# Side-chain recognition between a minibinder and a DUF1508 protein

The starting design is a 77-residue minibinder that lays its first and third helices against a DUF1508 domain-containing protein from Flavobacteriaceae.

Target: MTKPYYEIKKTITNEYYFNLKTSEGEIILYGEVFKSLEECKQQIIFIKQYAYDYDYYHSKLTKDNKHYFYLYLNEDTLLGKSNTYNTEEAKELGIASVMLYATVATIKNFSEEEE

Starting design: QVELEEDEIIDILLRIQADVYREMPGYPSYDIFRAVERRLDREYERLGLTPENRRIWEQKKPLLLQVVAHLYGIDLQ

Here is the predicted structure of the unmutated complex.
């Protein structure tokens, strides 16, 4: 059974990041990189608190006219960034996915590896 | 009787949105919104949801419709 989740991983430089994945395994929101697991988890808590509010989503275009969005609380507080999408409609589906999944998604910590 | 998990309800809502977007390219914006809304209501009735699943659906449906309305410039006063 596949449920939506925040996938926490560790970089080769021992920093932590997360991806929000749908029940089908698609990544719909990329987190920033954090020095500690605790900071990473705190960002996820923030996302769960604010993701329901469409006003925090800010659409952007790449130089190649692909669509994406940021989830910002304010100009100093970035919560996450999306994939790029070929159409505005696909990007808006992405926003709806984050809005609806963010609070129900569980945390899966994959940062604990052999080393 | 098996009830649906919250994520399964969300999956249904998002699938309906995606299906309408795929099936109605170039349609007037209000027609697309109405199609999403109508299909959501039809599926709500078809599924015979438990009271808990109805609560979740009713919580999530307005959020999804807000996104659809915003994309098409529709005011949901």
């Amino acid at each position: 059974m596949t449920k939506p989740y925040y996938e926490i991983k560790k970089t080769i430089t021992n920093e932590y990041y997360f991806n929000l994945k749908t029940s089908e395994g698609e990544i719909i929101l990329y987190g920033e990189v954090f020095k500690s697991l605790e900071e990473c988890k705190q960002q996820i808590i923030f996302i769960k608190q604010y993701a329901y509010d469409y006003d925090y989503y800010h659409s952007k275009l790449t130089k190649d006219n692909k669509h994406y969005f940021y989830l910002y609380l304010n100009e100093d507080t970035l919560l996450g960034k999306s994939n790029t999408y070929n159409t505005e409609e696909a990007k808006e589906l992405g926003i709806a996915s984050v809005m609806l999944y963010a609070t129900v998604a569980t945390i899966k910590n994959f940062s604990e590896e052999e080393e | 009787q098996v009830e649906l998990e919250e994520d399964e309800i969300i999956d249904i809502l998002l699938r309906i949105q995606a299906d309408v977007y795929r099936e109605m390219p170039g349609y007037p914006s209000y027609d697309i919104f109405r199609a999403v809304e109508r299909r959501l209501d039809r599926e709500y009735e078809r599924l015979g949801l438990t009271p808990e699943n109805r609560r979740i659906w009713e919580q999530k449906k307005p959020l999804l419709l807000q996104v659809v309305a915003h994309l098409y410039g529709i005011d949901l006063q």

From the binder's first helix, Ile10 and Leu14 cover a largely nonpolar target patch formed by Ala96, Ser97, Leu100, Tyr101 and Val104. Beside them, binder Asp11 hydrogen bonds to target Ser23 and Tyr101. The third helix runs alongside, reaching from target Leu100 to Tyr54 and a cluster of glutamates.

All structures and binding changes described here are computational predictions, not experimental observations. Each design is compared with its parent, the best design up to that point.

## 1. I10D/L14Y

With I10D/L14Y, predicted affinity falls sharply. Both original side chains rest on target Leu100 and Tyr101, whereas the variant cannot be placed reliably. Burying a carboxylate and fitting in a larger ring could each be costly, but their effects cannot be separated here.

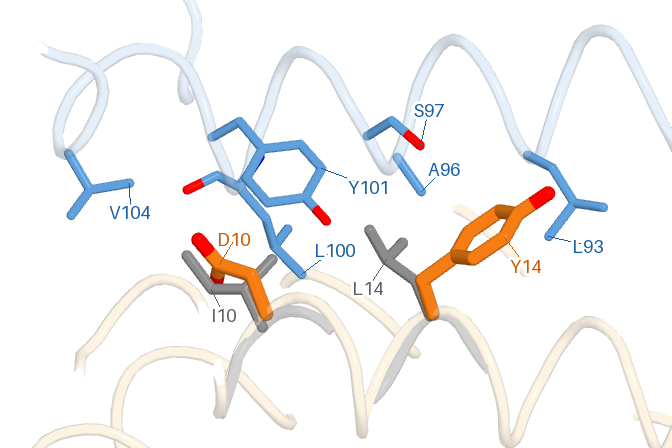
I10D/L14Y is overlaid on the parent's pose near target Leu100 and Tyr101, with old side chains gray, new ones orange and target residues blue. These views use one predicted model apiece and draw its polar contacts as dashes; the text goes by what most predictions agree on, which may be fewer bonds.

## 2. Y21W/L71V

Y21W/L71V scores below the parent. In the first helix, tryptophan keeps the tyrosine's contacts with target Glu89 and Leu93. In the third, leucine spans target Glu88, Glu89 and Glu92, but valine reaches only Glu92. Binder Leu13 and Ala18 also lose contacts, so thinner packing is a plausible cause, though neither substitution is tested alone.

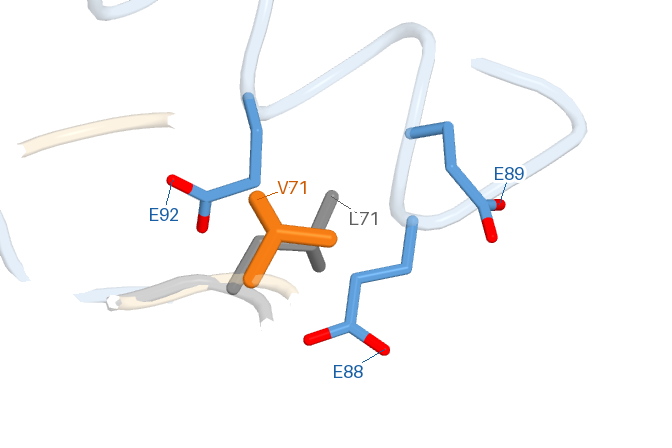
L71V is shown beside target Glu88, Glu89 and Glu92.

## 3. L14H

Predicted affinity is much lower with L14H. Histidine gains a hydrogen bond to the backbone of target Leu93 and stays against Ala96 and Ser97, but gives up the leucine's contacts with Leu100 and Tyr101. Binder Leu13 also leaves target Leu100. The polar bond appears to be poor compensation for nonpolar packing at the center of the interface.

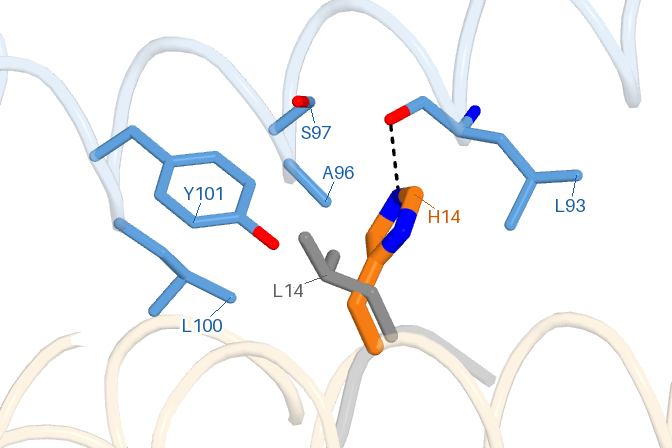
L14H is shown with target Leu93, Ala96, Ser97, Leu100 and Tyr101.

## 4. I10R

I10R scores far below the parent. The isoleucine nestles against target Leu100, Tyr101 and Val104, and with arginine no dependable binding mode emerges. Taken with the aspartate in design 1, this suggests that the patch disfavors charge of either sign.

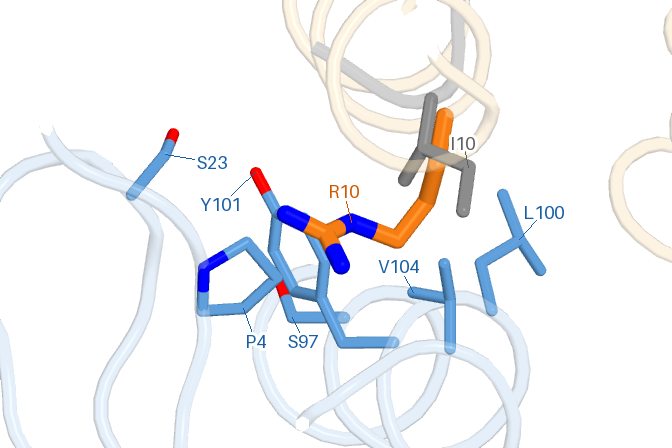
I10R is superimposed on the parent's pose near target Leu100, Tyr101 and Val104.

## 5. E5Q/E6L

E5Q/E6L brings a large fall in predicted affinity. In the parent, Glu5 forms a salt bridge from the opening loop to target Lys3, and Glu6 in the first helix leans on target Val104. The variant's placement is uncertain. Removing two negative charges may weaken attraction to this end of the site, but there are no reliable new contacts to support that reading.

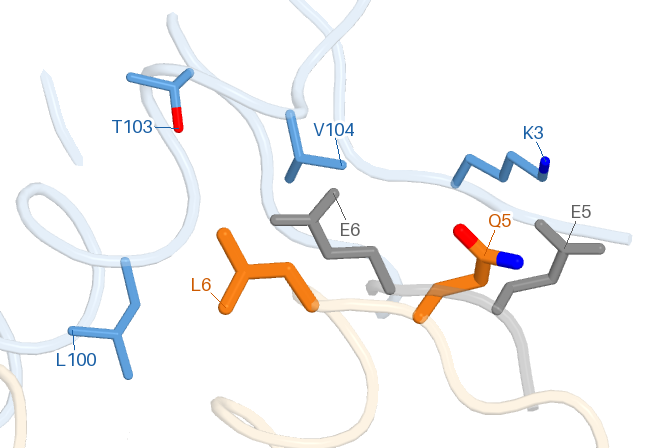
E5Q/E6L is overlaid on the parent's pose with target Lys3, Leu100, Thr103 and Val104.

## 6. E5F

Predicted affinity is lower with E5F. The salt bridge to target Lys3 disappears, and phenylalanine only grazes the lysine. As in design 5, the result is consistent with the ion pair being useful to this parent.

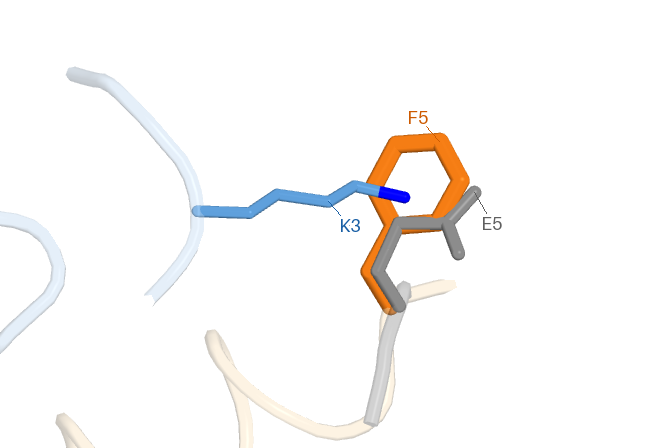
E5F is shown next to target Lys3.

## 7. L63I

L63I scores about level with the parent and is not kept. This third-helix position retains target Met99 and Leu100 and adds Tyr52, while binder Leu13 slips off target Leu100. Either aliphatic shape seems acceptable here.

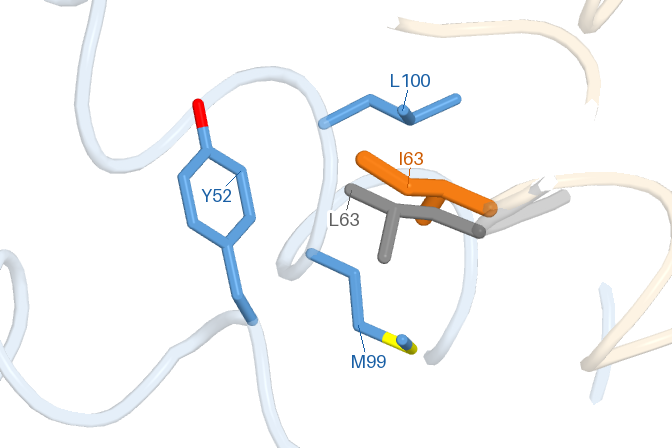
L63I is shown among target Tyr52, Met99 and Leu100.

## 8. Q66Y

With Q66Y, predicted affinity rises, and the design becomes the parent. Glutamine in the third helix only brushes target Tyr54 and Met99, whereas tyrosine settles against Tyr54. Contact between the aromatic side chains probably outweighs two losses elsewhere: binder Leu13 from target Leu100, and binder Leu63 from target Met99.

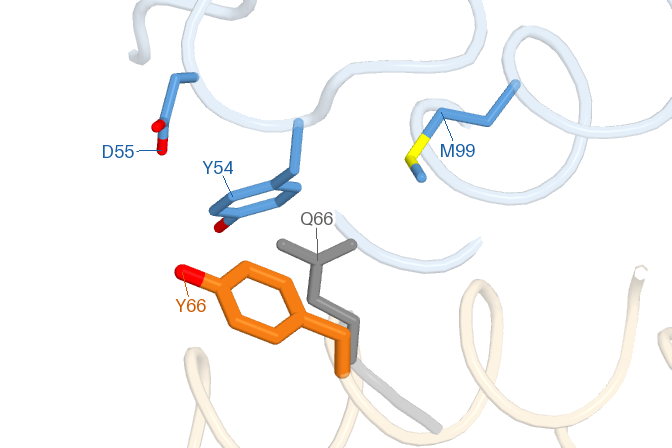
Q66Y is shown with target Tyr54, Asp55 and Met99.

## 9. D11T

D11T scores below the new parent. Aspartate and threonine both hydrogen bond to target Tyr101, and binder Leu14 even gains contact with target Leu93, so the contacts do not explain the decline. A carboxylate may simply be a better partner for the tyrosine than a neutral hydroxyl is.

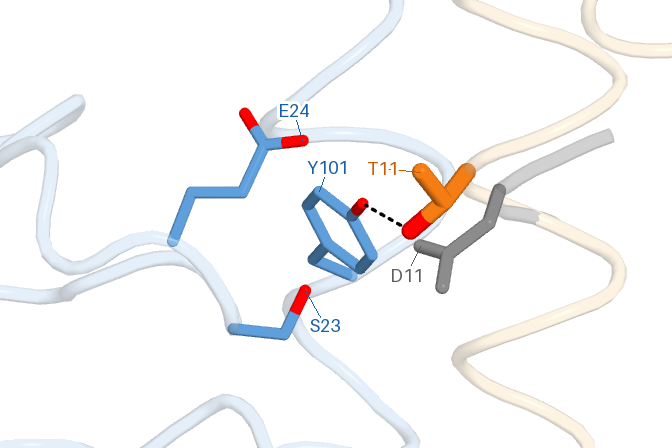
D11T is shown near target Ser23, Glu24 and Tyr101.

## 10. Q17M

Predicted affinity is higher with Q17M, which is carried forward with Q66Y. Glutamine in the first helix touches target Leu93, and methionine extends that contact to Ala96. A flexible, nonpolar side chain plausibly suits these hydrocarbon neighbors better than an amide, which is costly to remove from water.

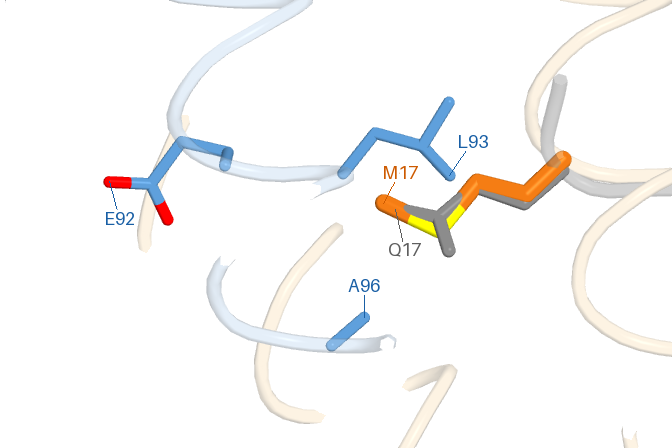
Q17M is shown beside target Glu92, Leu93 and Ala96.

## 11. D7Y/Y21M

D7Y/Y21M scores above the parent, and both first-helix substitutions are kept. Where aspartate meets only target Pro4, the new Tyr7 spreads across the target's loop residues Thr2, Lys3, Pro4 and Ser23. Binder Met21 touches target Glu89, as the tyrosine it replaces does.

The gain comes even though binder Glu5 loses its salt bridge and binder Met17 loses target Ala96. Broader packing at position 7 is an attractive explanation, but neither substitution is isolated, so the credit belongs to the pair.

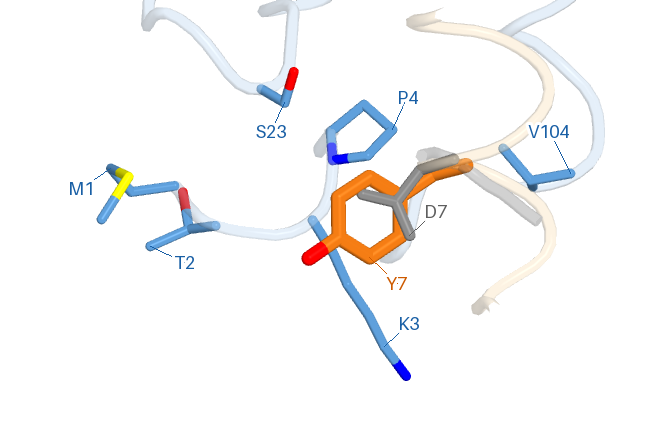
D7Y is shown with target residues including Thr2, Lys3, Pro4 and Ser23.

## 12. M21R

Predicted affinity falls steeply with M21R. Arginine lies against target Glu89, as methionine does, but forms no salt bridge, and binder Ala18 loses contact with target Leu93. The charge may be partly shielded from water without a compensating bond, although these modest contact changes hardly account for so large a fall.

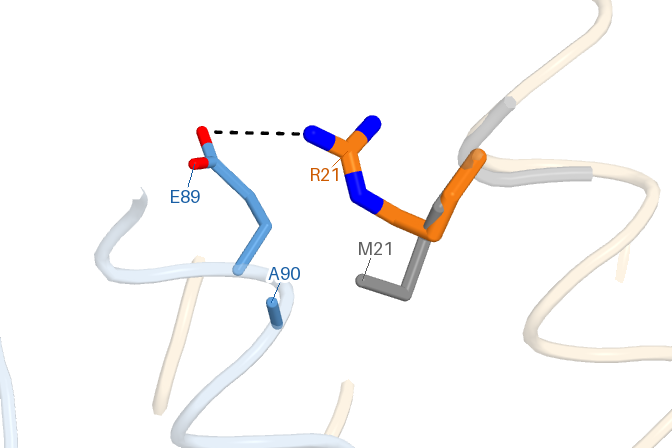
M21R is shown beside target Glu89 and Ala90.

## 13. L13F

L13F leaves predicted affinity essentially unchanged, and the parent stays. Phenylalanine reaches from the first helix onto target Leu100, which leucine scarcely meets. The added contact brings no evident benefit, suggesting that this position is peripheral.

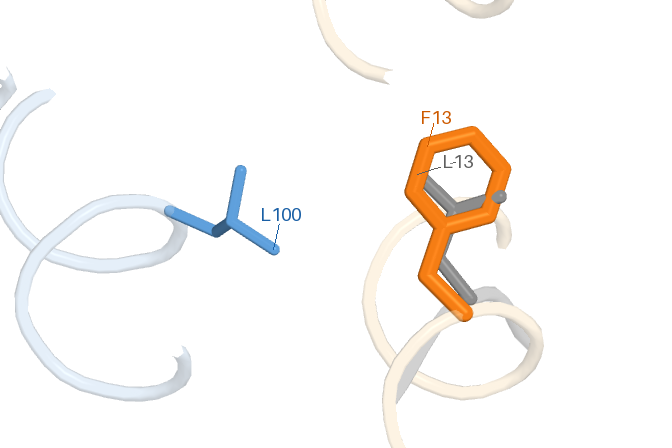
L13F is shown next to target Leu100.

## 14. D11T/R15K

D11T/R15K scores far below the parent. The binder sits differently, and Asp11's hydrogen bonds to target Ser23 and Tyr101 give way to a glancing contact between threonine and target Ala96. Neither arginine nor lysine at binder position 15 engages the target consistently. Suspicion therefore rests on D11T, though this pair alone cannot establish it.

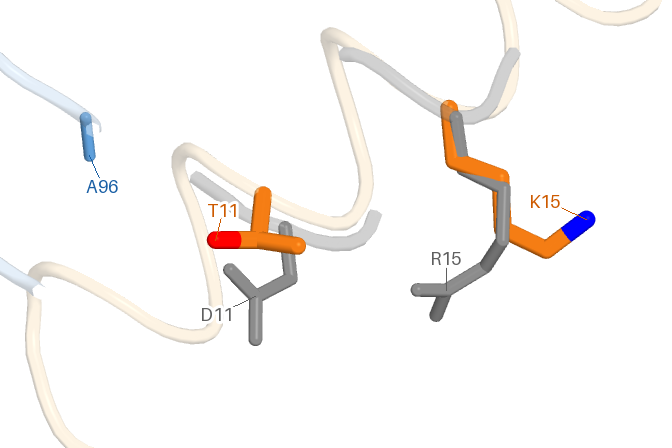
D11T/R15K is shown near target Ala96, with the parent laid onto the new pose.

## 15. K60N

K60N scores about the same as the parent and is not adopted. Lysine and asparagine both lean on target Leu100 from the third helix, while binder Leu13 and Leu63 regain target Leu100 and Met99, respectively. The positive charge appears dispensable.

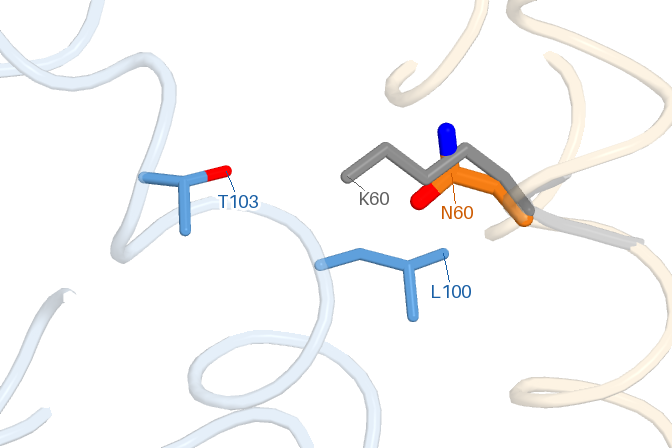
K60N is shown with target Leu100 and Thr103.

## 16. D11T

Made alone in the current parent, D11T gives much lower predicted affinity. The hydrogen bonds to target Ser23 and Tyr101 vanish, threonine finds no lasting partner, and the binder again shifts. R15K is thus unnecessary for a large loss. The penalty exceeds that in design 9, perhaps because aspartate here bonds to both target residues and threonine preserves neither interaction.

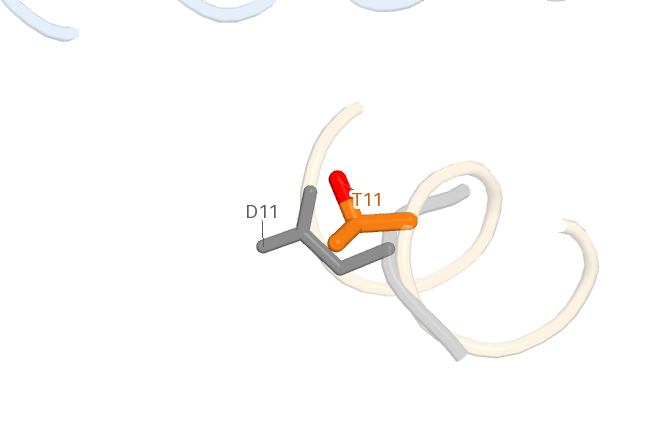
D11T is shown with the parent laid onto the new pose and no target residue near enough to draw.

## What the target wants from a binder

The best design overall is design 11, which carries D7Y/Q17M/Y21M/Q66Y and scores far above the starting design.

Final design: QVELEEYEIIDILLRIMADVMREMPGYPSYDIFRAVERRLDREYERLGLTPENRRIWEQKKPLLLYVVAHLYGIDLQ

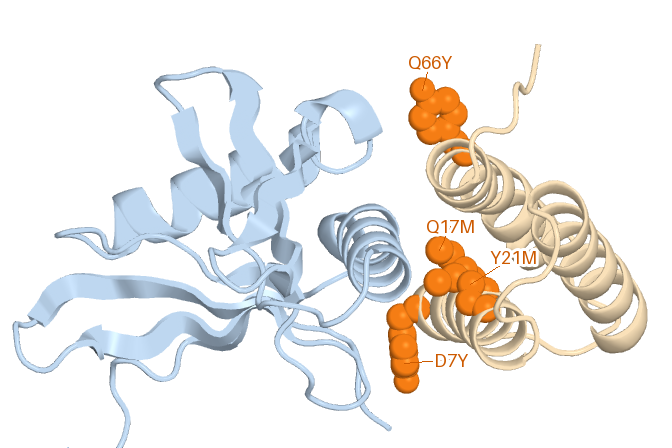
The final complex is shown with the target pale blue, the binder pale orange and side chains that differ from the start as orange spheres.

The predictions favor an aliphatic center, with binder Ile10 and Leu14 covering the patch around target Leu100 and Tyr101. Next to it they favor binder Asp11, whose carboxylate links target Ser23 and Tyr101 and may help fix the pose. Binder Val67, His70 and Leu71 extend the interface toward target Tyr54 and the glutamates, though none is tested individually.

Around this center, the predictions favor tyrosine at binder position 66 against target Tyr54, methionine at 17 against target Leu93, and the pairing of binder Tyr7 on the target's loops with binder Met21 near target Glu89. Binder positions 13, 60 and 63 tolerate the alternatives tried without benefiting.

In the binder, the predictions argue against charge at position 10, histidine at 14, threonine at 11 and arginine at 21. They also disfavor Y21W/L71V, and replacing Glu5 while it still pairs with target Lys3.